# Stepwise mutation of a minibinder against a Burkholderia thailandensis DUF6878 protein

A tryptophan presented on a β-strand is the most distinctive residue of this site on the DUF6878 family protein from Burkholderia thailandensis. The site also takes in a charged helix and loops rich in acidic and small polar residues.

Target sequence, possibly one domain of the protein: MTPGPVAAARSPKSDPILEHNRSVLLEALRQAGACRALISYSGYGDSGNENEVHVFDGEGQDIPAHADVTVAEPSATFVDGRWDRRQVEASMPLRDALSDFADRAVDLHHAGYENNEGGEGEVILDCAANSVRIEHRDFYVESYSTETEL

Starting minibinder, 68 residues: RRRRKLLRFRLRKEVMLEYARERGFDGFEAYKEARKAAGVSEEEIAEEVQADLDLRIIAAELQAELNQ

Backbone model:
């Protein structure tokens, strides 16, 4: 006798490309001998810096991780006055795929962070925990007024 | 890669404003607050905007290739 499903499957509310690439990248990191990847991003003045990608082994050493990986990307063709959208696979260096993944994740969760005072953060892929998270910081300015009569 | 990131920042503002105006709002924050009051999550709103942004980035990259 087999019991029926215990819990309903969660509706995906995430981006399909991000969801797919999450799994692919965690596995590619494991195969490269990594336990964790950290992608640092930052932006200010409606602009952004190039991401810094670090791939660590289980001893905390930053490793080269030269492997290529096949990931999903959005694609479209313009046919008869309409965009025909699809998802395609692209092969690229693992570090480039990690950087692209971080940018898309940040676009979905912290769009506009580069405006005004800007912000920064890290996207962390943890192979042992099978988890991916964003640690994000928005910057702001406070001021205090004083008056001195001469 | 750097080029694509900068293009995304530039185009995102335009997409978000256009998205709001097409739906009768003066800006994206007003649109977002109305959608949230109707029970739509920020994640769902971001997914809608991302689809338009993906298309505009693809179109801009294709145009840049044609200009090379």
């Amino acid at each position: 006798m087999t019991p029926g499903p215990v819990a309903a499957a969660r509706s995906p509310k995430s981006d399909p490309i991000l969801e797919h690439n999450r799994s692919v990248l965690l596995e590619a990191l494991r195969q490269a001998g990594a336990c964790r990847a950290l992608i640092s991003y930052s932006g200010y003045g409606d602009s952004g810096n190039e991401n810094e990608v670090h791939v660590f082994d289980g001893e905390g050493q930053d490793i080269p991780a030269h492997a290529d990986v096949t990931v999903a990307e959005p694609s479209a063709t313009f046919v008869d006055g309409r965009w025909d959208r699809r998802q395609v696979e692209a092969s690229m260096p693992l570090r480039d795929a990690l950087s692209d993944f971080a940018d898309r994740a940040v676009d979905l969760h912290h769009a506009g962070y580069e405006n005004n005072e800007g912000g920064e953060g890290e996207v962390i892929l943890d192979c042992a925990a099978n988890s991916v998270r964003i640690e994000h910081r928005d910057f702001y300015v406070e001021s205090y007024s004083t008056e001195t009569e001469l | 890669r750097r080029r694509r990131k900068l293009l995304r920042f530039r185009l995102r503002k335009e997409v978000m404003l256009e998205y709001a105006r097409e739906r009768g709002f003066d800006g994206f924050e007003a649109y977002k607050e109305a959608r949230k009051a109707a029970g739509v999550s920020e994640e769902e709103i971001a997914e809608e905007v991302q689809a338009d942004l993906d298309l505009r980035i693809i179109a801009a990259e294709l145009q840049a290739e044609l200009n090379q």

The binder meets the target mainly through its first and third helices, and each step mutates the running best. All structures are computed, and every statement about binding is a prediction from a modelled interface rather than a measurement.

## Step 1. Ile57Met

Binder Ile57 lies in helix 3 and makes no persistent contact with the target. The Ile57Met variant gives a predicted gain in affinity and becomes the running best.

The methionine also stays clear of the target. Elsewhere, binder Arg1, Arg2 and Arg8 gain interactions with target Asp96, Gly48 and Asp107, respectively, while binder Lys5 loses its packing against target Asp103. These shifts lie outside helix 3, and no local contact explains the gain.

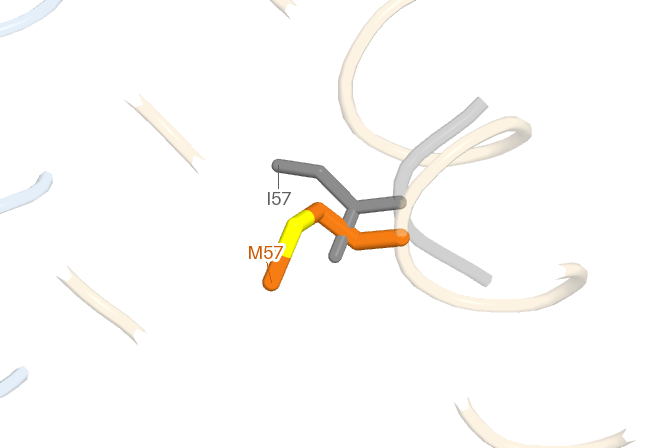
Close-up of Ile57Met, with the old side chain gray and the new one orange; target residues, blue in close-ups, are here too distant to be drawn. These views use one predicted model apiece and draw its polar contacts as dashes; some don't hold up in repeat predictions, and the text doesn't count them.

## Step 2. Asp54Glu

Binder Asp54, in helix 3, rests against target Pro74 and forms a salt bridge with target Arg104. Compared with the running best, Asp54Glu is predicted to reduce affinity sharply, and it is discarded.

Glutamate keeps both interactions and adds a salt bridge to target Arg85, but binder Gln50 loses contact with target Arg104, and binder Glu47 with target Asp15. The extra methylene may disturb the seating of the helix enough to outweigh the new ion pair.

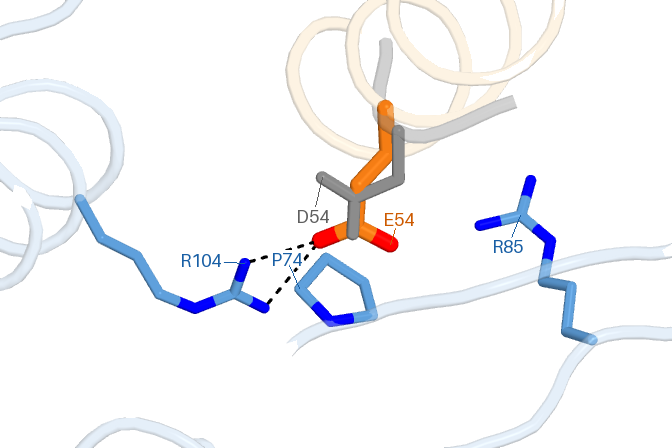
Asp54Glu with target Pro74, Arg85 and Arg104.

## Step 3. Arg8Glu

Arg8Glu reverses the charge of a helix 1 residue that lies against target Asp103 and Asp107 and forms salt bridges with both. The mutation greatly weakens predicted affinity and is not kept.

The variant cannot be placed reliably on the target, so its contacts are unknown. Repulsion between the new carboxylate and the aspartates is the likely cause.

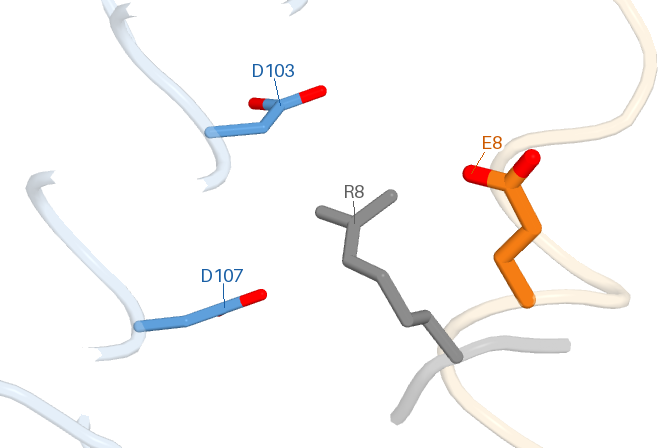
Arg8Glu with target Asp103 and Asp107.

## Step 4. Leu6Ile

Binder Leu6, in helix 1, leans on Ser47 in a target loop. The Leu6Ile variant shows a predicted loss of affinity, so leucine stays.

Isoleucine makes no lasting target contact, and binder Arg2 loses its hydrogen bond to the backbone of target Gly48. Binder Arg8 also stops packing against target Asp107. Since the isomers are similarly hydrophobic, shape probably matters here: branching nearer the backbone may leave isoleucine short of the loop.

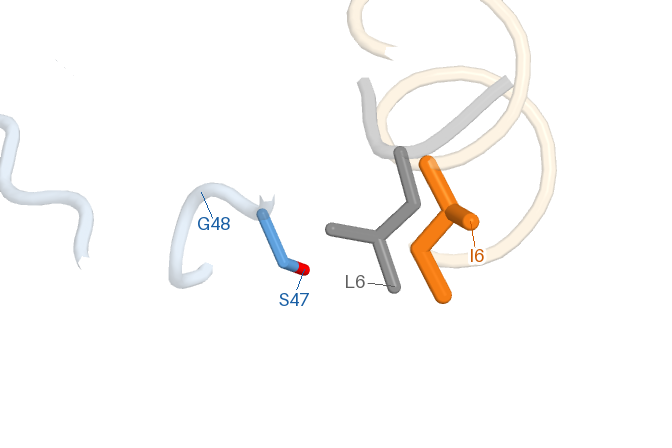
Leu6Ile with target Ser47 and Gly48.

## Step 5. Glu43Leu/Leu66Ala

Binder Glu43 and Leu66 both belong to helix 3, and neither consistently touches the target. Relative to the running best, Glu43Leu/Leu66Ala is predicted to enhance affinity, and both mutations are carried forward.

Leu43 grazes target Lys13, Leu108 and His109, whereas Ala66 stays off the interface. Binder Glu47 no longer sits against the like-charged side chain of target Asp15, and binder Arg8 loses its packing with target Asp107. New nonpolar contact and reduced repulsion could both contribute, but neither mutation can be credited alone.

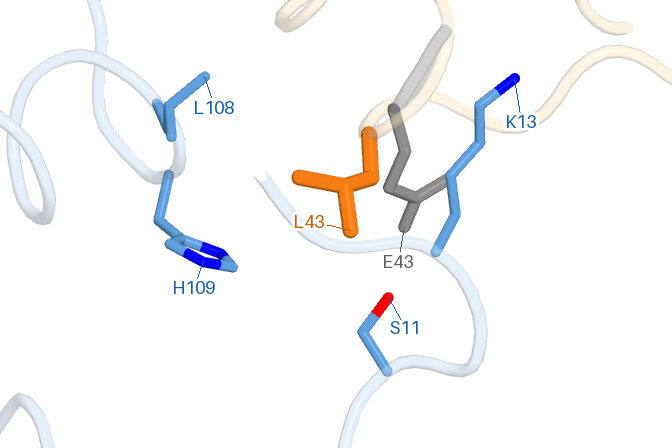
Glu43Leu with target Ser11, Lys13, Leu108 and His109.

## Step 6. Arg8Gln

Arg8Gln places a neutral amide where the binder's arginine pairs with target Asp103 and Asp107. The mutation weakens predicted affinity, and arginine is retained.

Glutamine hydrogen bonds to target Asp107 but cannot form the salt bridges. The predicted loss is smaller than with glutamate in step 3, and the order of positive, then neutral, then negative suggests that charge governs this position.

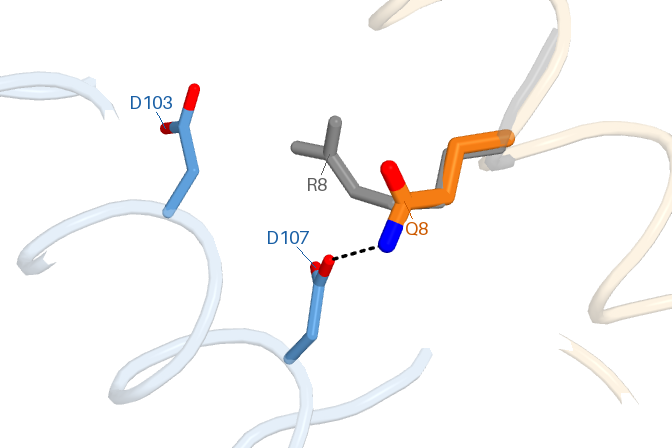
Arg8Gln with target Asp103 and Asp107.

## Step 7. Arg1Val

Binder Arg1, in the N-terminal loop, lies along target Asp96 and forms salt bridges with it and with Asp100. The Arg1Val variant comes out at about parity in predicted affinity and is not adopted.

Valine only brushes target Glu50, which binder Arg2 now contacts as well. The lost ion pairs appear to be worth little, perhaps because a chain terminus tends to be mobile and well solvated.

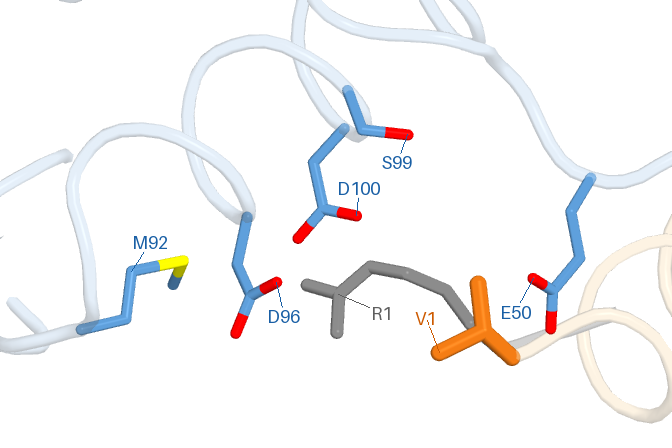
Arg1Val with nearby target residues, including Glu50, Asp96 and Asp100.

## Step 8. Glu47Arg

Binder Glu47, in helix 3, contacts target Ser14 and hydrogen bonds to the backbone of target Asp15. Glu47Arg is predicted to roughly preserve the affinity of the running best, which stays unchanged.

Arginine lies against target Lys13 and Ser14 and hydrogen bonds to the backbone of that lysine. One long polar side chain seems to substitute for another, implying that the sign of the charge matters little here.

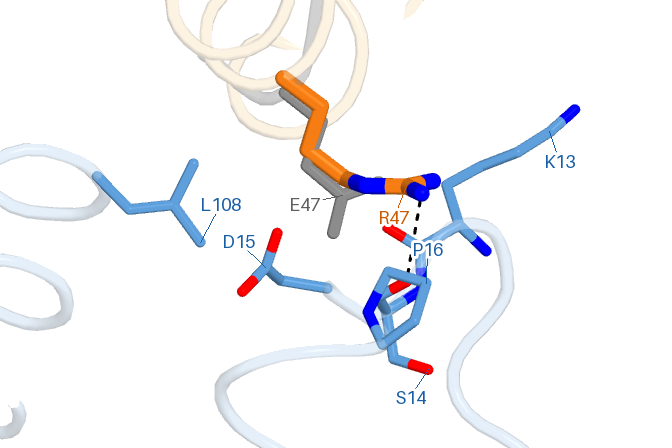
Glu47Arg with target Lys13, Ser14, Asp15, Pro16 and Leu108.

## Step 9. Phe9Glu/Ile58Leu

Phe9Glu/Ile58Leu alters both interface helices. Binder Phe9 nestles against target Ser47, Tyr113 and Glu114, while binder Ile58 covers the strand residues Pro74, Ser75 and Ala76 of the target. The pair greatly weakens predicted affinity and is dropped.

Glu9 has only a hydrogen bond to the backbone of target Gly48, and Leu58 misses target Pro74. Binder Ala59 and Leu62 also leave target Trp83, and binder Asp52 loses its salt bridge to target Arg85. Trading an aromatic ring for an acid near acidic loops is plausibly costly, but the altered fit of helix 3 may matter as well.

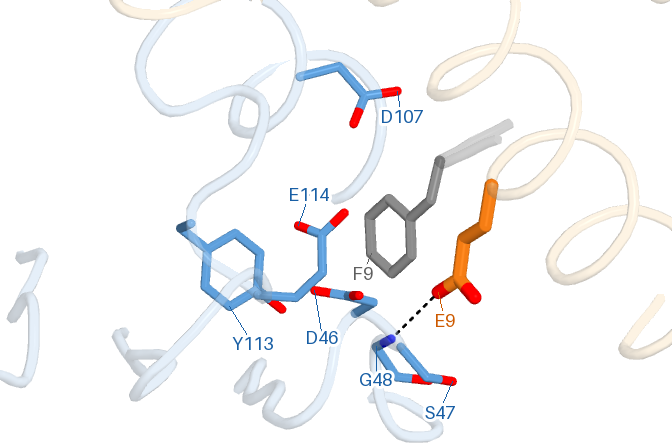
Phe9Glu with nearby target residues, including Ser47, Gly48, Tyr113 and Glu114.

## Step 10. Lys5Val/Leu55Lys

Binder Lys5, in helix 1, hydrogen bonds to the target's Asn51 and Asn49 backbone and pairs with its Asp103. Binder Leu55, in helix 3, rests on target Trp83 and Arg85. The Lys5Val/Leu55Lys variant gives a large predicted loss of affinity and is rejected.

No dependable model of the complex emerges. Valine cannot reproduce the lysine's polar network, and Lys55 would bring a positive charge near target Arg85, so either mutation or both could be responsible.

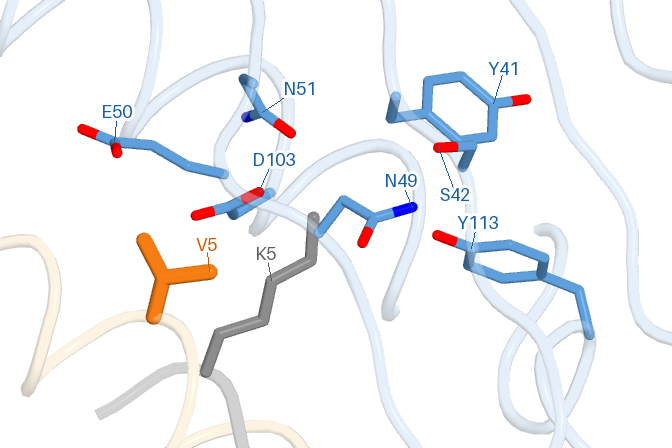
Lys5Val with nearby target residues, including Asn49, Asn51 and Asp103.

## Step 11. Lys13Glu/Ala46Val

The binder's Lys13, in helix 1, forms a salt bridge with target Asp46, and its Ala46, in helix 3, touches target Leu108. Compared with the running best, Lys13Glu/Ala46Val is predicted to reduce affinity, and neither mutation is kept.

Glu13 sits close to the like charges of target Asp46 and Glu114. Val46 still contacts target Leu108, and binder Leu43 settles against target His109. Repulsion is the more evident explanation, although a cost from the bulkier valine cannot be excluded.

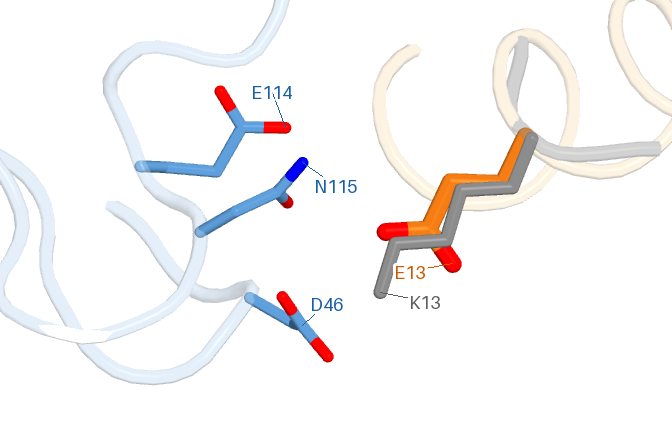
Lys13Glu with target Asp46, Glu114 and Asn115.

## Step 12. Leu55Asn

Leu55Asn puts a polar amide in place of the binder leucine that lies across target Trp83 and Arg85. The mutation severely weakens predicted affinity, and leucine remains.

Asparagine makes only glancing contact with target Ala76 and Arg85, and binder Ala59 and Leu62 lose target Trp83 too. Leu55 therefore appears to anchor a hydrophobic cluster that holds this part of helix 3 against the tryptophan.

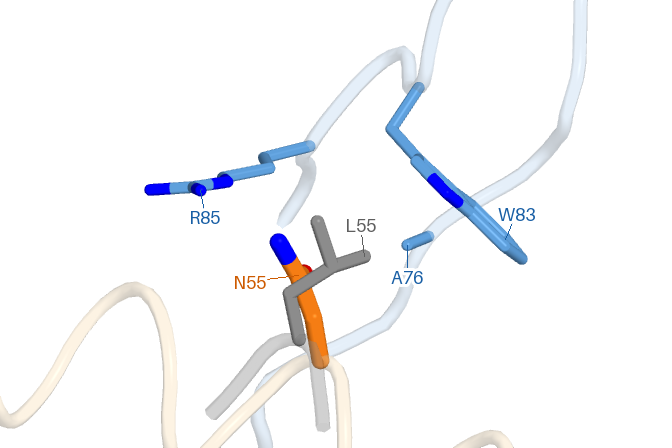
Leu55Asn with target Ala76, Trp83 and Arg85.

## Step 13. Arg12Tyr

Binder Arg12, in helix 1, runs alongside target Asp107 and Ala111, forming a salt bridge with the aspartate. The Arg12Tyr variant shows a predicted loss of affinity and is set aside.

Tyrosine contacts target Ala111 and Gly112, and binder Phe9 reaches target Gly48. However, the salt bridge to target Asp107 disappears, as does that between binder Asp52 and target Arg85. Aromatic packing seems a poor replacement for positive charge on this acidic surface.

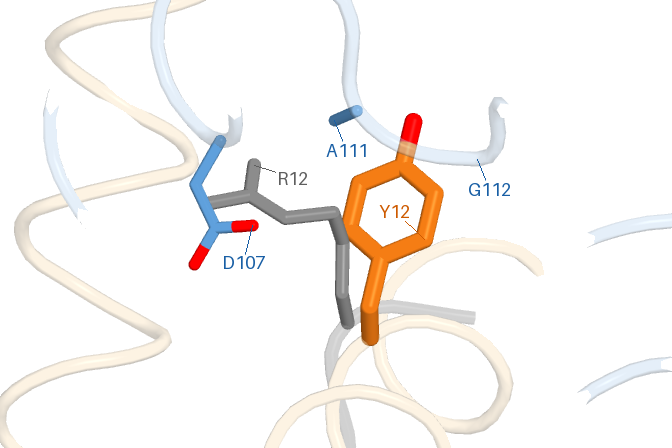
Arg12Tyr with target Asp107, Ala111 and Gly112.

## Step 14. Glu47Leu

Binder Glu47 still touches target Ser14 and hydrogen bonds to the backbone of target Asp15. Relative to the running best, Glu47Leu is predicted to enhance affinity, and it is carried forward.

Leucine gives up the hydrogen bond but fits against the target loop from Pro12 through Asp15, and also against target Leu108. Given that arginine was predicted to be neutral in step 8, the benefit probably comes from broader packing by a nonpolar side chain rather than simply from removing a negative charge.

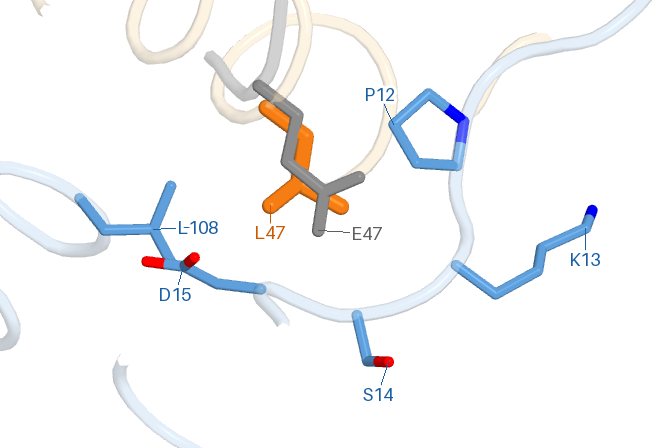
Glu47Leu with target Pro12, Lys13, Ser14, Asp15 and Leu108.

## Step 15. Arg2Leu

Arg2Leu changes the start of helix 1, where the arginine contacts target Asn49 and hydrogen bonds to the backbone of target Gly48. The mutation leaves predicted affinity essentially as it is and is not adopted.

Leucine lies against target Asn49 and Glu50. This packing may offset the lost hydrogen bond, or the position may contribute little with either residue.

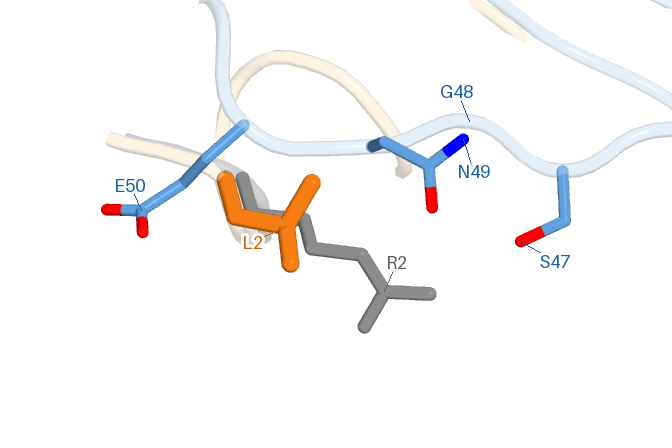
Arg2Leu with target Ser47, Gly48, Asn49 and Glu50.

## Step 16. Lys5Ala/Asp52Gln

Binder Lys5 links target Asn49, Asn51 and Asp103, whereas binder Asp52, in helix 3, only skims target Arg85 in the running best. The Lys5Ala/Asp52Gln variant gives a predicted loss of affinity and is discarded.

Ala5 has no stable target contact, and Gln52 remains marginal. Binder Arg2 loses its hydrogen bond to target Gly48 and binder Leu6 leaves target Ser47, although binder Phe9 and Lys13 gain contacts. Loss of the Lys5 network is a plausible cause, consistent with step 10, but neither step isolates it.

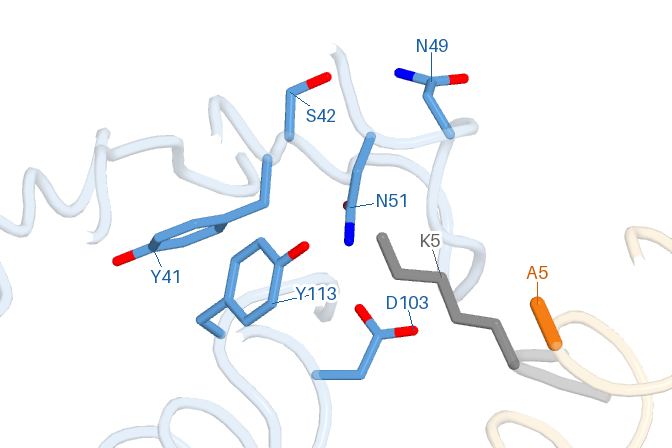
Lys5Ala with nearby target residues, including Asn49, Asn51 and Asp103.

## Step 17. Tyr19Met

Binder Tyr19 lies farther along helix 1 and has no sustained contact with the target. Compared with the running best, Tyr19Met is predicted to enhance affinity, and it is retained.

Methionine does not engage the target either. Binder Lys13 gains a salt bridge to target Glu114 and a hydrogen bond to target Asn115, while binder Glu44 loses a salt bridge to the target's own Lys13. Helix 1 may settle differently, but any such effect is indirect and uncertain.

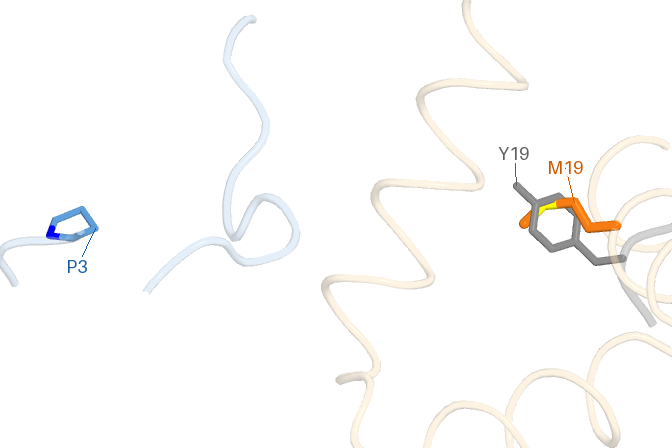
Tyr19Met with target Pro3.

## The resulting design

The best design overall is that of step 17, Tyr19Met/Glu43Leu/Glu47Leu/Ile57Met/Leu66Ala. Its predicted affinity is far better than that of the starting minibinder, and its interface is modelled with confidence.

Final sequence: RRRRKLLRFRLRKEVMLEMARERGFDGFEAYKEARKAAGVSELEIALEVQADLDLRMIAAELQAEANQ

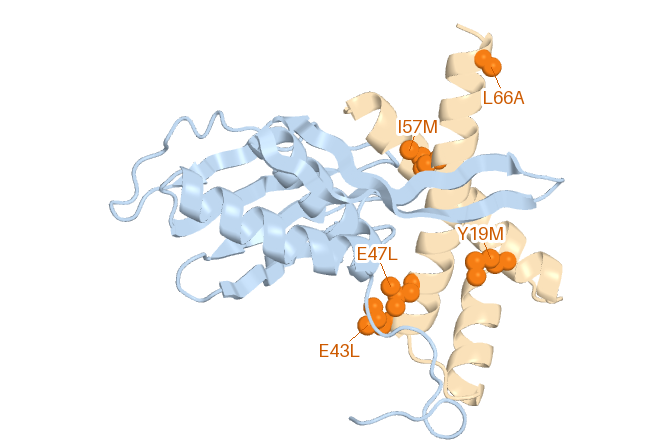
The whole final complex, with the target pale blue, the binder pale orange and the side chains that differ from the start as orange spheres.

## What the target asks of a binder

On helix 1, the predictions favor positive side chains facing the target's acidic surface. Binder Arg8 pairs with target Asp103 and Asp107, and binder Arg12 with target Asp107 and Glu114. Lysines at binder positions 5 and 13 and phenylalanine at 9 also appear preferred, although that evidence comes from paired mutations. At position 6, leucine is favored over isoleucine, while positions 1 and 2 each tolerate a nonpolar replacement.

On helix 3, the predictions favor mostly nonpolar contacts. Binder Leu55, Ala59 and Leu62 gather around target Trp83, binder Ile58 covers target Pro74 to Ala76, and binder Leu47 spans the target's Pro12 to Asp15 loop and Leu108. Binder Leu43, introduced together with Ala66, adjoins that patch. At position 54, the short aspartate is the preferred partner for target Arg104. Methionines at binder positions 19 and 57 are also favored, for reasons that direct contacts do not explain.

The predictions argue against acids on the contact face of helix 1, loss of charge at positions 8 or 12, a polar residue at 55, and lengthening the acid at 54, even where that adds a salt bridge.